The target is a DUF333 domain-containing protein from Halobacteriovorax.

Target sequence: MFKMIILSTFTIFFTFDLFAKDFQIMKIYEKDKFKEVKIYKEGSGKNTVFMNDTCKKSKDCLKRRVKQKKARGLAGHPGSKACKAIGNSEYKILKMENGNQIGFCRFSDGSMISAWSLLRD

Starting minibinder sequence: SIEDEIANADLPELIKLVIEFAKEYYPDYSDEEIEELIEEYIINYGANSNLEILAYVLYELDD

All structures and outcomes described here were computed, not measured, and each effect comes from comparing predicted interfaces.

The first trial was E40K. In the binder's third helix, E40 lay against target R72, formed a salt bridge with it and hydrogen-bonded to the backbone of G73. The predicted effect on affinity was strongly detrimental, and the starting design remained the incumbent. No reliable pose emerged, probably because lysine replaced attraction to the arginine with repulsion.

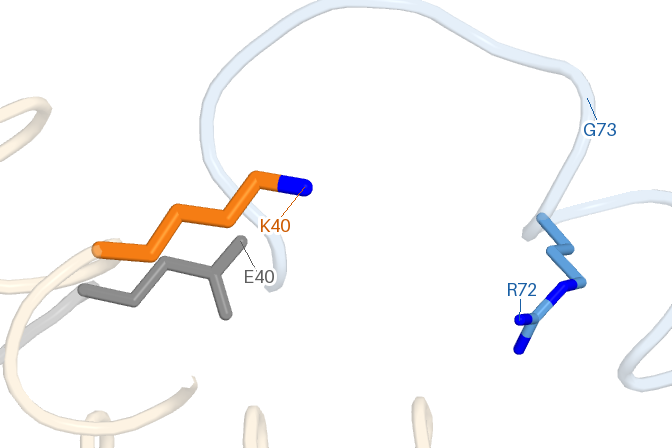
E40K beside target R72 and G73, with the old side chain in gray, the new one in orange and target residues in blue. These views use one predicted model apiece and draw its polar contacts as dashes; the text follows the consensus of the predictions, so the two can differ.

E40F exchanged the same salt-bridging glutamate for an aromatic ring. This form of the binder was predicted to grip the target less tightly. F40 found no lasting contact, and binder N44 and Y45 lost hydrogen bonds to the target backbone, although new bonds appeared along the first helix. Both results suggested that the negative charge at position 40 mattered.

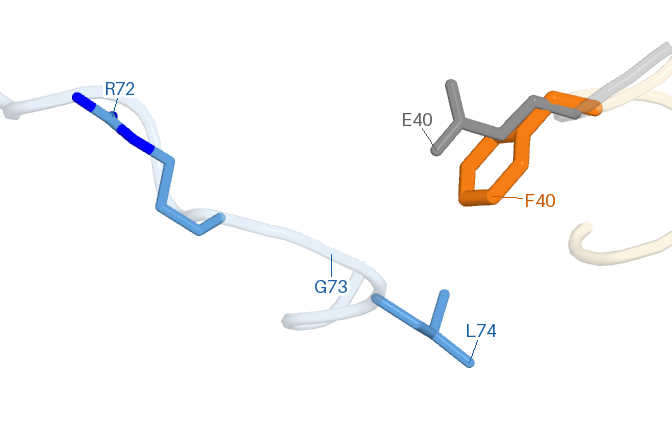
E40F with target R72, G73 and L74.

A55S/L58R/D63F altered the binder's fourth helix and tail, where A55 rested on target W116, L58 rested on K46 and D63 grazed K70. Scoring suggested much poorer binding. The complex could not be modelled with confidence. An arginine facing K46 may have been repelled, but no single replacement could be blamed.

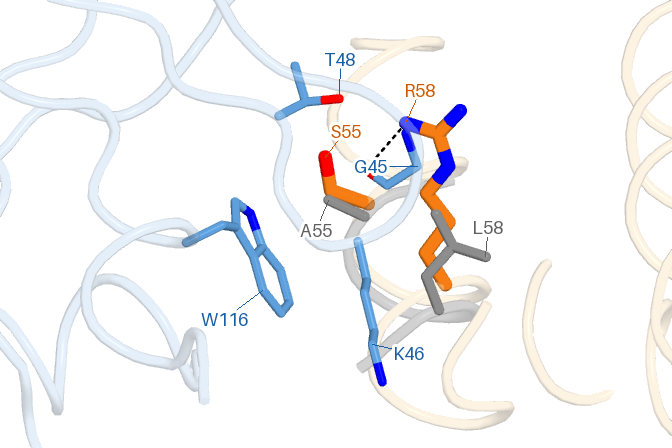
L58R and A55S with target G45, K46, T48 and W116.

Next came E3P/Y45R/E52Q. Binder E3 hydrogen-bonded to the backbone of target G45, Y45 packed and bonded against G76 and H77, and E52 bonded to H77, W116 and G103 while touching I102. The expected effect on affinity was severely detrimental. No dependable pose was found, and a helix-disrupting proline, a lost ring and a lost charge were all possible causes.

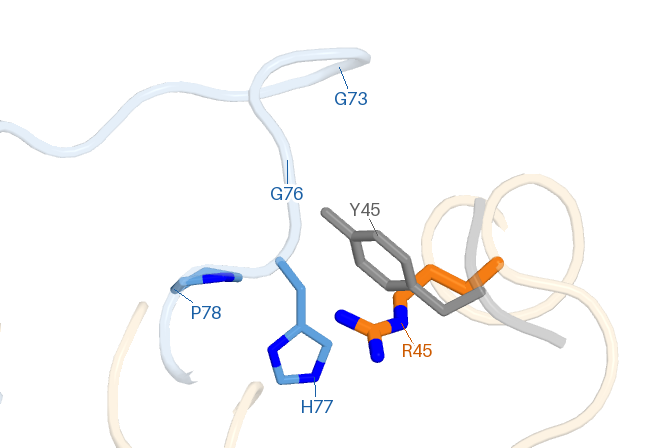
Y45R, laid onto the incumbent's pose, with target G73, G76, H77 and P78.

N44R/N48Q/E52I changed that same E52, together with binder N44, which bonded to the backbone of target G73, and N48, which brushed G99 to Q101. This form was predicted to hold the target far less tightly. Its placement was uncertain. Isoleucine could not supply the glutamate's side-chain hydrogen bonds, though the other replacements may also have contributed.

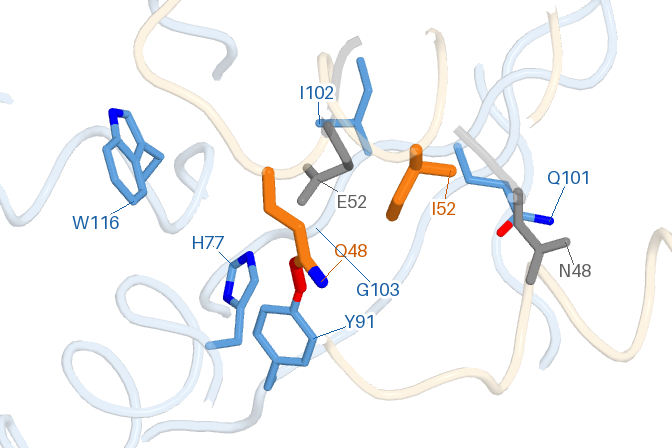
E52I and N48Q with target H77, Y91, Q101, I102, G103 and W116.

Y59Q replaced a fourth-helix tyrosine that packed against target K70, P78, W116 and L119 and bonded to K70 through its backbone. Scoring pointed to much weaker binding. The variant had no convincing pose. Glutamine could in principle keep the backbone bond, so the likelier loss was the broad ring covering a largely nonpolar patch.

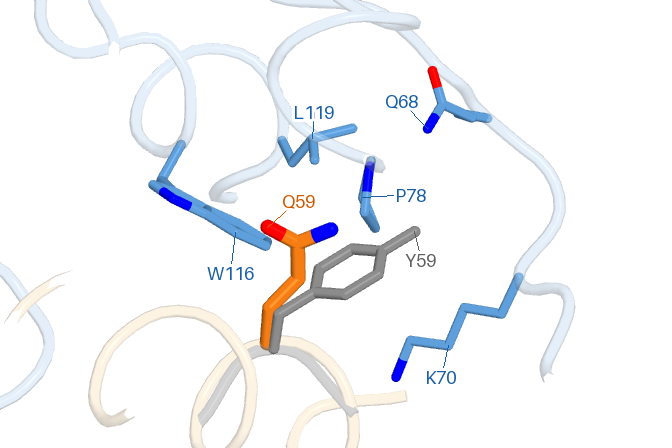
Y59Q, laid onto the incumbent's pose, with target Q68, K70, P78, W116 and L119.

E3Y changed the first-helix glutamate that bonded to the backbone of target G45. The computed effect on affinity was strongly detrimental. With no trustworthy pose, the contacts offered no explanation, although a large, rigid ring may have fitted this site poorly.

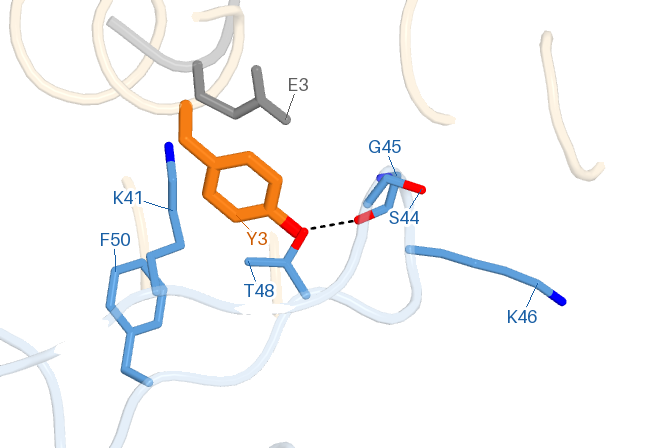
E3Y with target K41, S44, G45, K46, T48 and F50.

In A7M/Y41F/Y45H, the residues replaced were binder A7, whose backbone bonded to target N100, and the tyrosines that packed and bonded around G76 and H77. This form was expected to grip far less tightly. It settled into no clear pose, leaving the added bulk at position 7 inseparable from the altered rings.

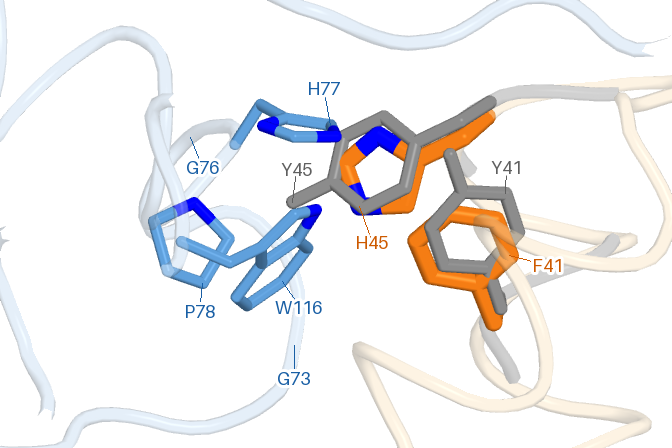
Y45H and Y41F, laid onto the incumbent's pose, with target G73, G76, H77, P78 and W116.

A7D/Y25V/S49D again changed A7, along with binder Y25, which packed on target K46 and bonded to its backbone, and S49, which bonded to N100 and Q101. Scoring indicated much poorer binding. The pose was unresolved. Possibly the new carboxylates were costly to bury, or valine was too short to reach K46.

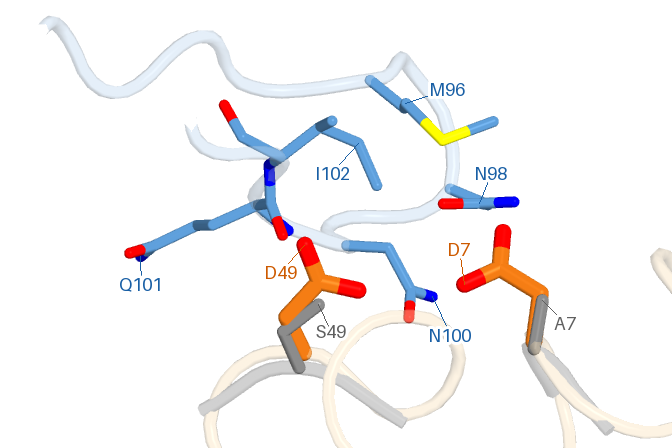
S49D and A7D, laid onto the incumbent's pose, with target M96, N98, N100, Q101 and I102.

E3F/F21L/D62V replaced binder E3 and F21, both touching target G45, and D62, which bonded through its backbone to K70 and lay near the like-charged D121. The predicted effect on affinity was severely detrimental. No credible pose showed whether removing the repulsion had helped. The result echoed E3Y, without isolating the ring at position 3.

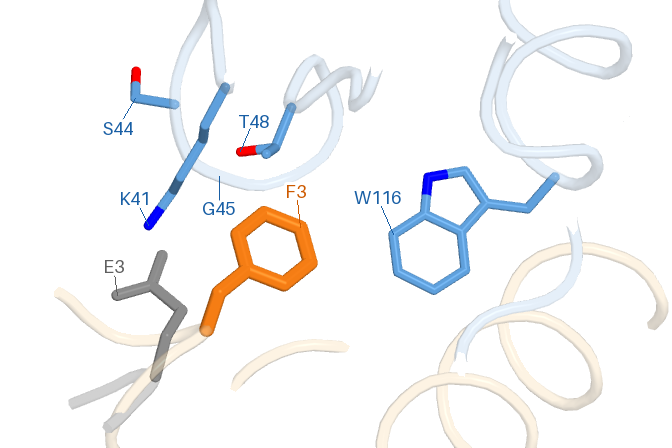
E3F with target K41, S44, G45, T48 and W116.

Y45F removed the hydroxyl from the binder tyrosine that packed on target G76 and H77 and bonded to their backbone. This form was predicted to grip more tightly and became the incumbent. F45 kept the packing without the hydrogen bonds. The ring appeared to be the useful part, and the hydroxyl's bonds may not have repaid the cost of shedding water.

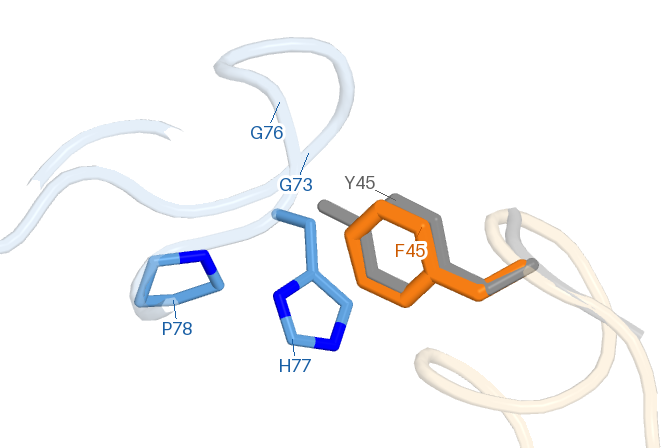
Y45F with target G73, G76, H77 and P78.

E3L/E52D/A55F was then made on the Y45F design. Binder E3 had bonded to target G45, E52 had engaged H77, I102, G103 and W116, and A55 had touched W116. Scoring suggested much better binding, and all three replacements were carried forward. L3 packed on target T48, and F55 reached K46 as well as W116. D52 kept its packing and the bond to the G103 backbone but gave up the bonds to H77 and W116. Binder A7 gained contact with M96, and both A7 and N8 bonded to N98, while some bonds to N100 and G73 disappeared. Fuller nonpolar packing and a slight reseating plausibly helped, but this trial could not divide the credit.

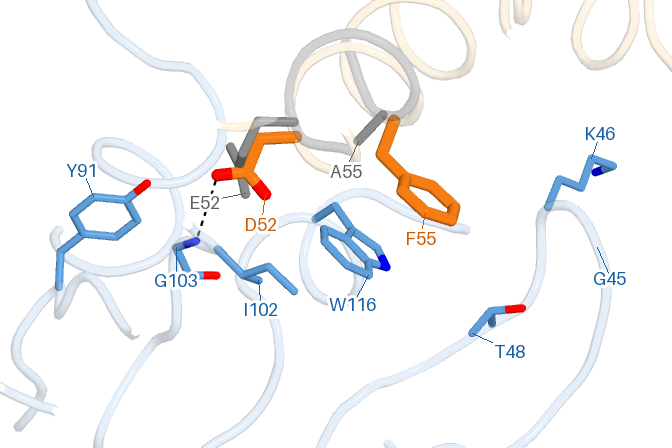
E52D and A55F with target G45, K46, T48, Y91, I102, G103 and W116.

S1W/N48K/Y56H followed. In the incumbent, S1 grazed target K41, N48 made backbone bonds with N100 and Q101, and Y56 rested on P78. The expected effect on affinity was strongly detrimental. No firm pose was obtained. A disturbed binder loop or poorer cover for P78 were possible reasons, neither tested alone.

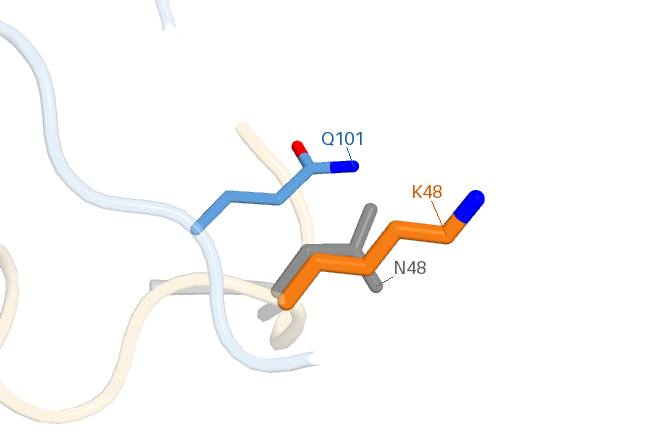
N48K with target Q101.

I43E/A47P/E60M changed binder I43 and A47, which had no persistent target contact, and E60, which lay against target R72. This form was predicted to hold the target more tightly and became the incumbent. M60 still packed on R72, E43 and P47 made no lasting contact, and binder N48 and S49 stopped packing on Q101. The contacts did not explain the gain, though proline might have stiffened the binder's loop.

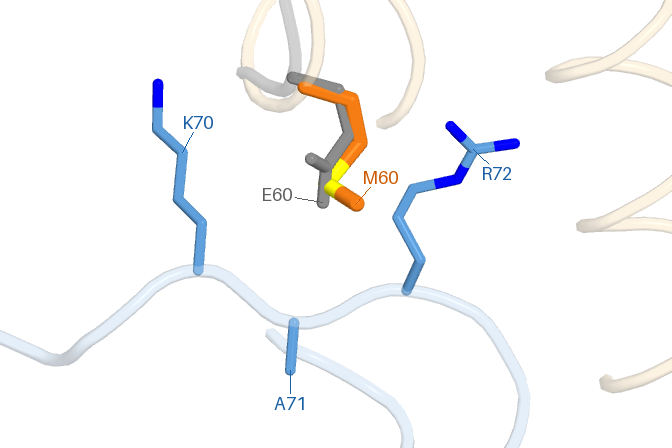
E60M with target K70, A71 and R72.

D52E lengthened the binder aspartate that packed on target I102 and W116 and bonded to the G103 backbone. Scoring implied much poorer binding, so D52 stayed. Glutamate regained the bonds to H77 and W116, and binder A7 and S49 recovered earlier contacts. However, A7 left target M96, and binder N48 and N50 lost bonds to N100. The shorter acid probably let the neighboring residues seat better in this design, which mattered more than its own hydrogen bonds.

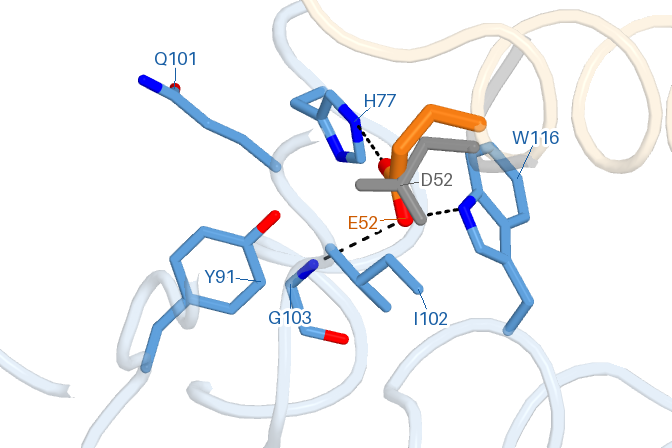
D52E with target H77, Y91, Q101, I102, G103 and W116.

L37K replaced a third-helix leucine that only brushed target R72. The computed effect on affinity was detrimental, and the leucine was kept. K37 made no stable contact, and binder E40 lost its packing on R72, although S49 regained Q101. A nearby positive charge may have displaced the arginine or competed for the glutamate.

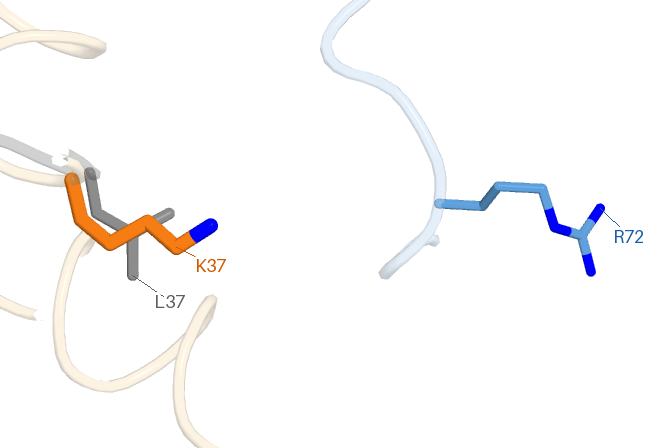
L37K with target R72.

The best design overall carried E3L/I43E/Y45F/A47P/E52D/A55F/E60M. It had a confidently modelled interface and was predicted to bind far better than the starting design.

Final sequence: SILDEIANADLPELIKLVIEFAKEYYPDYSDEEIEELIEEYIENFGPNSNLDILFYVLYMLDD

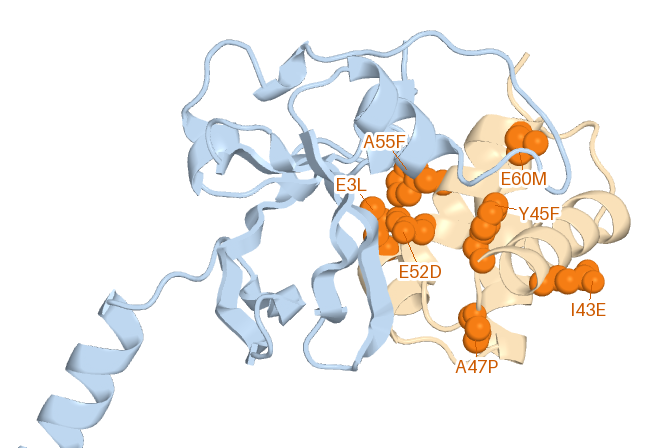
The final complex, with the target in pale blue, the binder in pale orange and side chains that differ from the start as orange spheres.

For this target, the predictions favored aromatic packing supported by well-placed acids. The clearest preferences were for binder E40 paired with target R72, a hydroxyl-free ring at 45 against G76 and H77, the short acid D52 beside I102, G103 and W116, and the ring of Y59 over K70, P78 and L119. Binder L3 on target T48 and F55 between K46 and W116 were favored only as part of a group, as were E43, P47 and M60. Binder F21, Y25 and L58 around target K46, Y41 on H77, Y56 on P78 and the polar contacts of N48 and N50 with N100 completed the main interface, without being tested singly.

The predictions argued against lysine at binder positions 37 and 40, near target R72, and against removing the charge at 40. They also disfavored glutamine at 59, tyrosine and perhaps other rings at 3, and the longer acid at 52 once its surroundings had changed. At positions 45 and 52, they preferred a side chain that fitted over one that offered extra hydrogen bonds.